A phenylalanine late in the target's chain gives this site its character: it sits beside a leucine in a greasy patch, while lysines, histidines and glutamines line much of the surrounding surface. A binder here has to satisfy both kinds of surface at once. The target is a bacterial flavohemoprotein, also called flavohemoglobin or nitric oxide dioxygenase, an enzyme that helps bacteria detoxify nitric oxide. The chain shown may be only one domain of it.

Target sequence: MTPETIKIVKSTAPVVKEKGKEITERMYEIAFNERPEYRRFFENTHMKSPEEGRKQAAKLAASVYAYASHIDELEKLGNAVEQIAHAHVNTRVIAEQYPVIGECLLAAMKDILGDAATPEVMEAWTEAYNSLADIFITREKEIYRQQDKKMQAKLK

The binder was a minibinder of 71 residues, built from three helices with a short tail.

Starting binder sequence: SSEELIAELEEMVERVLDELREVRSREERDRVVDDGLDELEAFVRRNGGGMSDEVRERVEFYFDVIYFLSM

Every structure and every change in binding described here was computed by a model that scores predicted interfaces; none was measured.

In the starting model, the binder's F68 and M71 reached the greasy patch around the target's L132 and F136. Its first helix lay along the target's Q83, I84 and A87, and charged residues held the edges: R21 paired with the target's E82, E27 with K48, and D34 with K59. Each mutant below was compared with the parent sequence, meaning the best design at that point.

The mutation V23L fell in the loop after helix 1. The binder's V23 rested against the target's A87, and its backbone hydrogen-bonded to N90. Introducing V23L into the binder left its predicted affinity for the target essentially unchanged. L23 made only light contact with H86 and N90, and L17 and L20 lost contacts nearby, while R29 gained A87 and D30 formed a salt bridge with K59. These gains and losses may have roughly offset each other. The parent sequence stayed as it was.

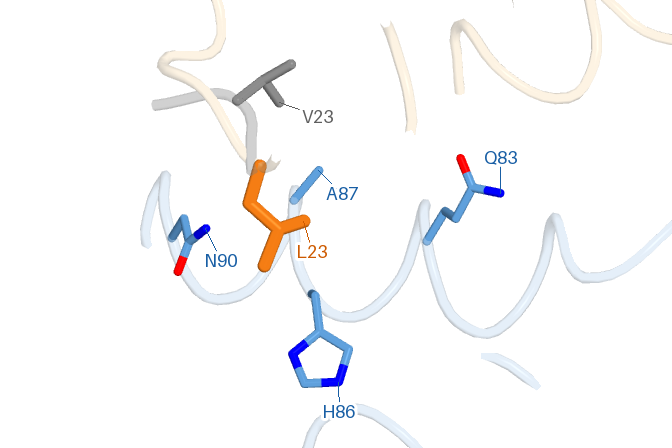
V23L in close-up, with the old side chain in gray, the new one in orange and the target's Q83, H86, A87 and N90 in blue. In every panel, a dashed line is a polar contact in that particular model; the text counts only contacts that most of the models share.

R29V came next, in helix 2, where the binder's R29 hydrogen-bonded to the target's H88. There was reason to expect that R29V made binding to the target neither stronger nor weaker, as the model predicted it. V29 had no polar group to replace that bond and only grazed A87. R21 also lost its salt bridge with E82, but D30 gained one with K59, and the side chain of S70 bonded to K59's backbone. Again, a rough balance is a plausible reading. The parent sequence was kept.

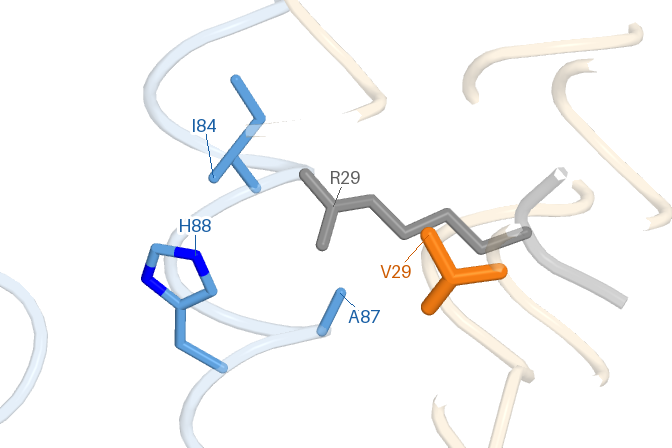
R29V in close-up, with the target's I84, A87 and H88.

On helix 3, F61 lay against the target's H70, K76 and L77, and the mutation F61W put a larger aromatic ring there. Compared with the parent sequence, F61W was predicted to reduce affinity for the target. W61 touched the same three residues, so its own contacts don't explain the drop. The one recorded loss was elsewhere, between the binder's F68 and the target's A80. The mutation was not carried forward.

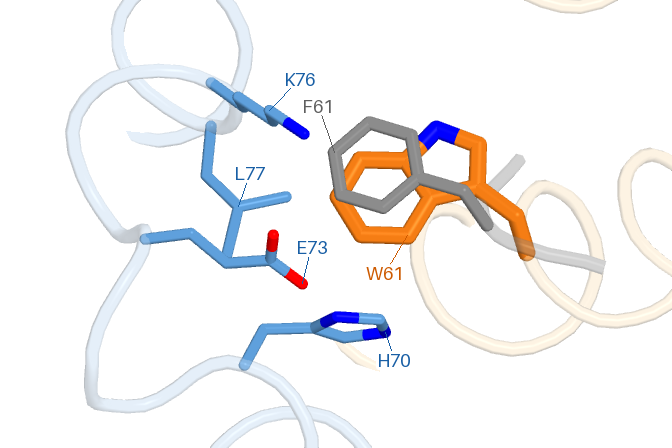
F61W in close-up, with the target's H70, E73, K76 and L77.

D30S swapped a charged side chain on helix 2 for a small, neutral, polar one. D30 had made only slight contact with the target's K59. The D30S variant probably bound more strongly, according to the model. S30 hydrogen-bonded to K59, and R26 came to rest against N44, though L20 lost its contact with A87. Serine can bond to a lysine without carrying a charge, which may be part of the reason. D30S joined the parent sequence.

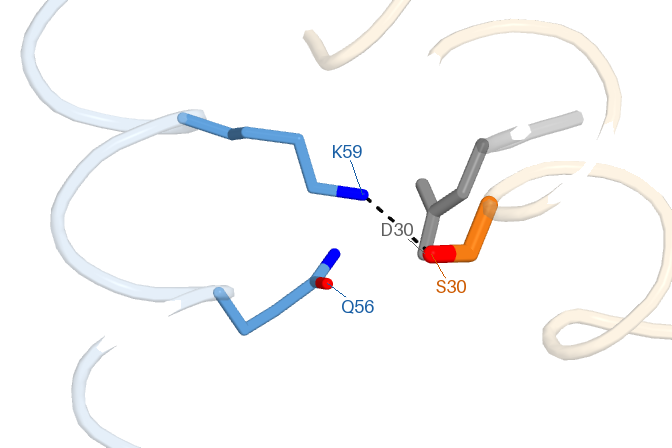
D30S in close-up, with the target's Q56 and K59.

At the binder's C-terminal tail, M71 touched the target's S63 and L132 while its backbone bonded to H88. The mutation was M71L. Following M71L, predicted binding to the target was reduced. L71 kept those contacts and added F136, and L20 regained A87, while R26 lost N44. The contacts near the tail therefore give no clear reason for the decline. M71 stayed in the parent sequence.

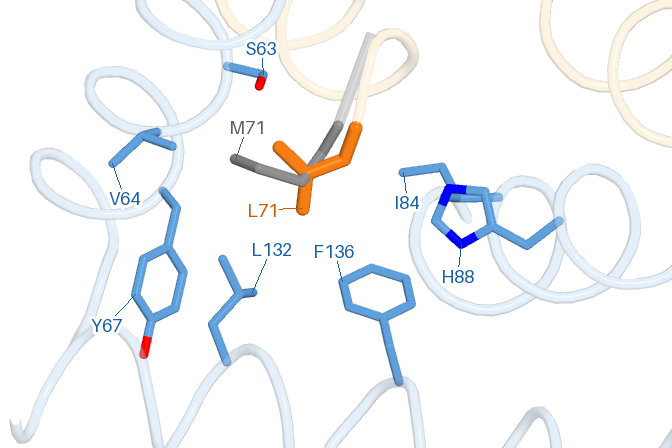
M71L in close-up, with the target's S63, V64, Y67, I84, H88, L132 and F136.

F61L returned to the helix 3 position facing H70, K76 and L77, this time replacing the aromatic ring with a smaller, aliphatic side chain. What was modeled in this case was F61L, and it appeared to enhance predicted binding to the target. Yet L61 made only light contact with H70 and K76, so the gain didn't come from a fuller local contact. Taken with F61W, the result hints that this spot does better with less bulk. F61L was carried forward.

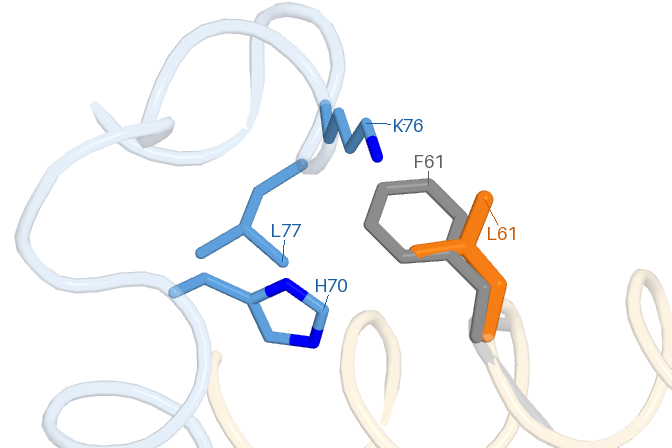
F61L in close-up, with the target's H70, K76 and L77.

Two mutations were made together in the next mutant: E22Y at the end of helix 1 and F68Y in helix 3. E22 had only brushed the target's N90, whereas F68 was buried among Y67, L77, A80, V81, I84 and L132. Introducing E22Y and F68Y into the binder sharply decreased its predicted affinity for the target. The model could not settle on a reliable placement, so there are no new contacts to read. Tyrosine's hydroxyl may sit poorly in F68's greasy surroundings, but this pair alone can't show which mutation did the damage. Neither was kept.

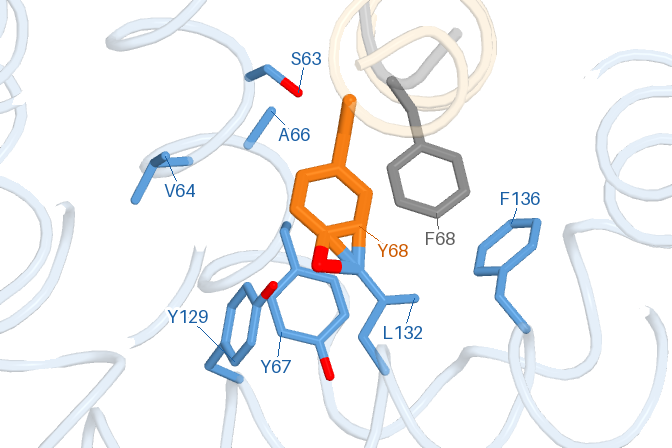
F68Y in close-up, with the target's S63, V64, A66, Y67, Y129, L132 and F136.

S70A removed a hydroxyl near the end of helix 3, where the binder's S70 lay against the target's K59. There was reason to expect that S70A made binding to the target neither stronger nor weaker, on the model's prediction. A70 kept the contact with K59. The parent's S70 had made no recorded hydrogen bond to the target, so losing the hydroxyl plausibly cost little. S70 remained in the parent sequence.

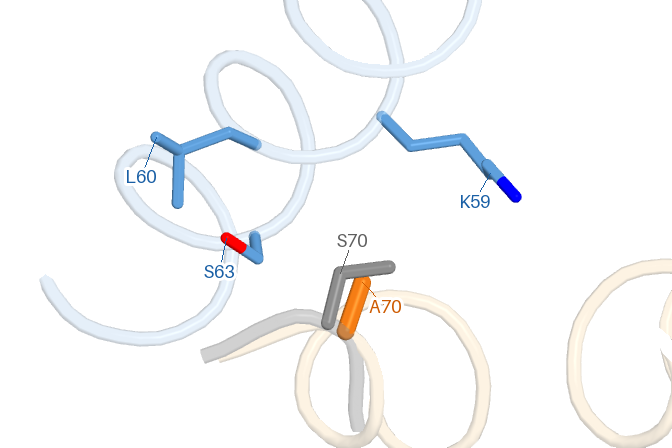
S70A in close-up, with the target's K59, L60 and S63.

M71F put an aromatic ring on the tail, where M71 now touched the target's S63, Y67, L132 and F136. Compared with the parent sequence, M71F was predicted to enhance affinity for the target. F71 reached L60, V64, Y98, Y129, L132 and F136, its backbone bonded to H88, and F68 also gained F136. A large, greasy, aromatic side chain plausibly suits a pocket lined with this many aromatic and aliphatic residues. M71F entered the parent sequence.

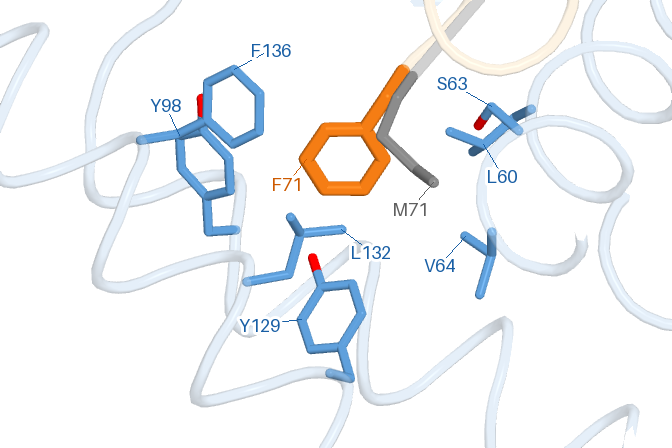
M71F in close-up, with the target's L60, S63, V64, Y98, Y129, L132 and F136.

F71T then placed a small, partly polar side chain in that pocket, in place of the ring touching L60, V64, Y98, Y129, L132 and F136. The F71T variant probably bound far less strongly, the model predicted. It gave no trustworthy placement for T71, so its contacts can't be described. Threonine offers much less greasy surface than phenylalanine, which is the likeliest reason. F71 was retained.

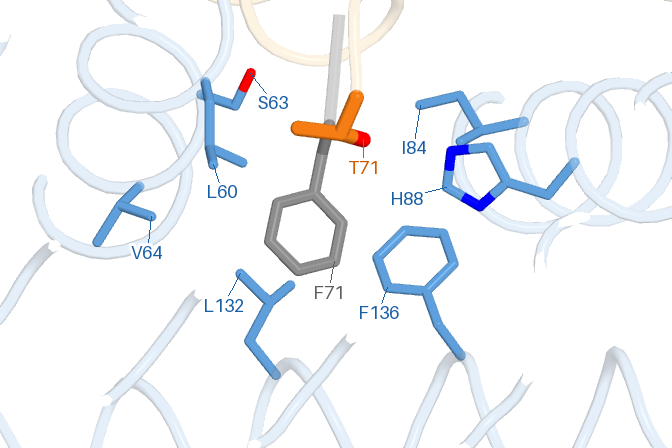
F71T in close-up, with the target's L60, S63, V64, I84, H88, L132 and F136.

F71I tested the same position with a side chain that was greasy but not aromatic, against the same set of pocket contacts. Following F71I, predicted binding to the target was reduced. I71 touched S63, L132 and F136 and kept the backbone bond to H88, but it lost L60, V64, Y98 and Y129, and F68 lost F136. The smaller side chain probably filled less of the pocket. The parent sequence kept F71.

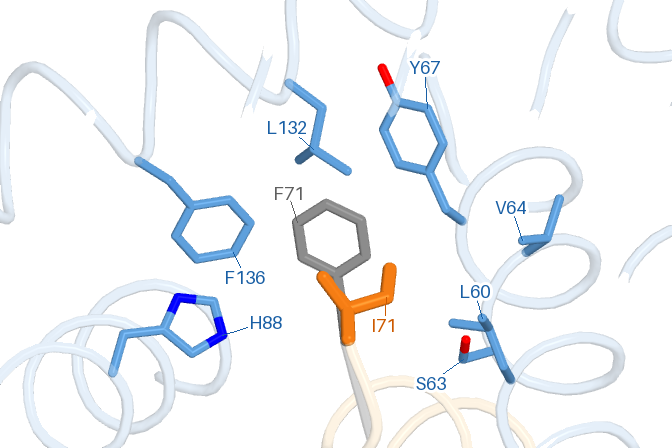
F71I in close-up, with the target's L60, S63, V64, Y67, H88, L132 and F136.

F68L changed the central residue of helix 3, which touched the target's Y67, L77, A80, V81, I84, L132 and F136. What was modeled in this case was F68L, and it appeared to impair predicted binding to the target severely. L68 held on to Y67, L77 and I84 only. L61 gained H70, but L69 lost A80. Leucine is greasy too, so the missing size and aromatic ring are the likely problem. F68 stayed.

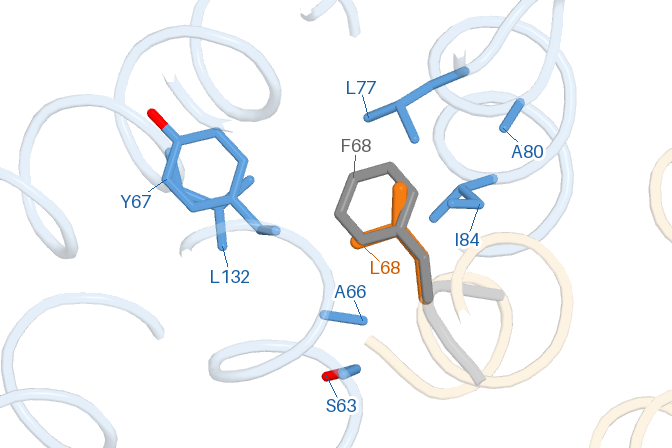
F68L in close-up, with the target's S63, A66, Y67, L77, A80, I84 and L132.

E14Q and Y67A were made together, the former on helix 1 and the latter on helix 3. E14 had no steady contact with the target, while the binder's Y67 lay against A62. Introducing E14Q and Y67A into the binder increased its predicted affinity for the target. Q14 hydrogen-bonded to N79, and A67 lightly touched K59, S63 and A66. D18 gained a bond to Q83 and F71's backbone one to S63, though L17 and L20 lost Q83 and L69 lost A80. The new polar bonds may have helped, but the two mutations can't be separated. Both were carried forward.

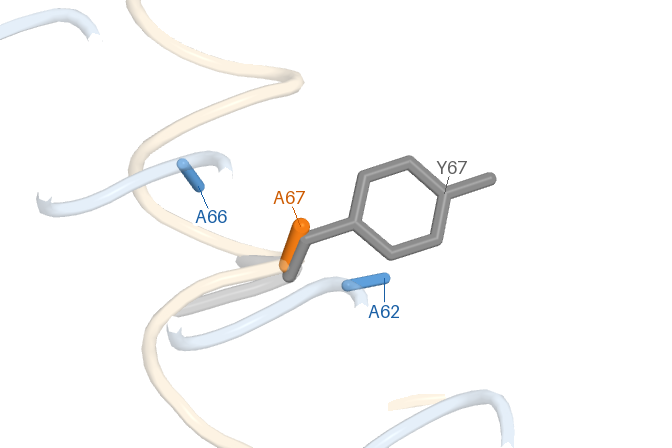
Y67A in close-up, with the target's A62 and A66.

L20A trimmed a helix 1 side chain that rested on the target's I84 and A87. There was reason to expect that L20A made binding to the target much weaker, as predicted. A20 only skimmed A87. Q14 shifted its bond from N79 to Q83, D18 lost Q83, and R21 lost its salt bridge with E82. L17 gained Q83 and R21 gained A87, evidently without making up the difference. Losing greasy bulk against I84 is a plausible cause. L20 was kept.

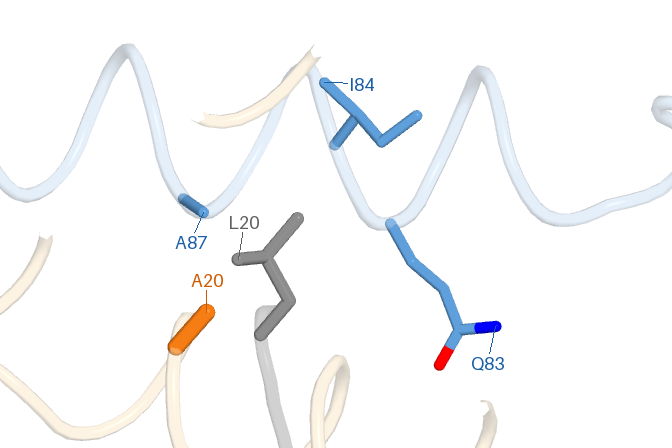
L20A in close-up, with the target's Q83, I84 and A87.

D64L replaced a charged residue on helix 3. The binder's D64 formed a salt bridge with the target's K17, hydrogen-bonded to H70 and lay against A66 and H70. Compared with the parent sequence, D64L was predicted to reduce affinity for the target. The binder shifted in its predicted pose, and L64 settled against S63, A66, Y67 and L77. R26 gained a side-chain bond to T91's backbone, but L20 lost I84. Leucine can't replace the charge pairing with K17, which may account for the decline. D64 remained.

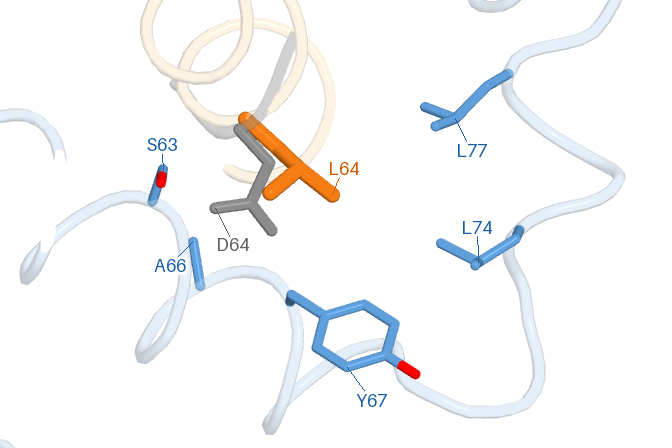
D64L in close-up, with the old binder laid onto the new pose and the target's S63, A66, Y67, L74 and L77 drawn.

F71Q placed a polar amide at the tail, where F71 filled the pocket of L60, V64, Y98, Y129, L132 and F136 and its backbone bonded to S63 and H88. The F71Q variant probably bound far less strongly, in the model's estimate. No dependable placement emerged, so there were no contacts to compare. A polar side chain in such greasy surroundings is the likely trouble. The parent sequence kept F71.

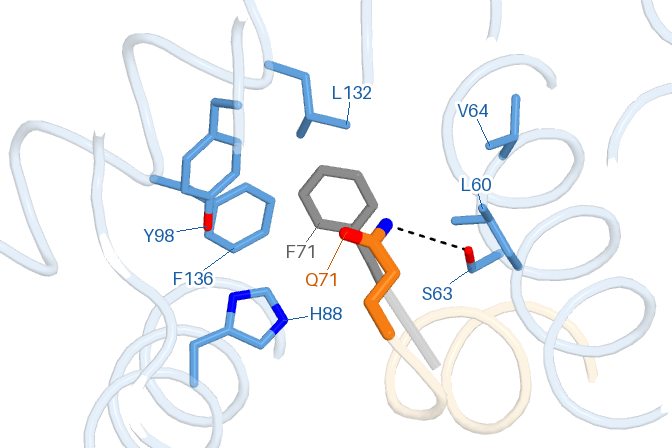
F71Q in close-up, with the target's L60, S63, V64, H88, Y98, L132 and F136.

The best design overall was therefore the parent sequence carrying E14Q, D30S, F61L, Y67A and M71F, with predicted binding far stronger than the starting binder's.

Final binder sequence: SSEELIAELEEMVQRVLDELREVRSREERSRVVDDGLDELEAFVRRNGGGMSDEVRERVELYFDVIAFLSF

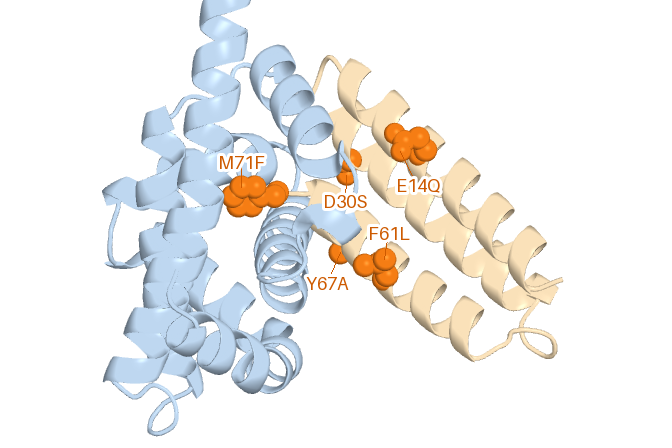
The whole final complex, with the target in pale blue, the binder in pale orange and the side chains that differ from the start shown as orange spheres.

The predictions favor a binder that anchors itself with two phenylalanines. Position 71 wants a large aromatic side chain against L60, V64, Y98, Y129, L132 and F136: methionine, leucine and isoleucine all ranked below phenylalanine, and threonine and glutamine fared far worse. Position 68 also wants phenylalanine. Leucine there was much worse, and tyrosine failed too, although E22Y came with it. Position 20 needs greasy bulk against I84 and A87, so cutting it back to alanine is best avoided.

Around that core, the predictions favor polar and charged partners. An aspartate at 64 suits K17 and H70, and a serine at 30 suits K59 better than aspartate did. Position 61 seems to prefer leucine to a bulky ring, with tryptophan the least favored. Glutamine at 14 and alanine at 67 look useful as a pair, but their separate effects are unknown. Positions 23, 29 and 70 tolerated the one change tried at each. The salt bridges from R21, E27 and D34 to E82, K48 and K59 remain in the final model, but none of those three binder residues was mutated, so their importance is still an open question.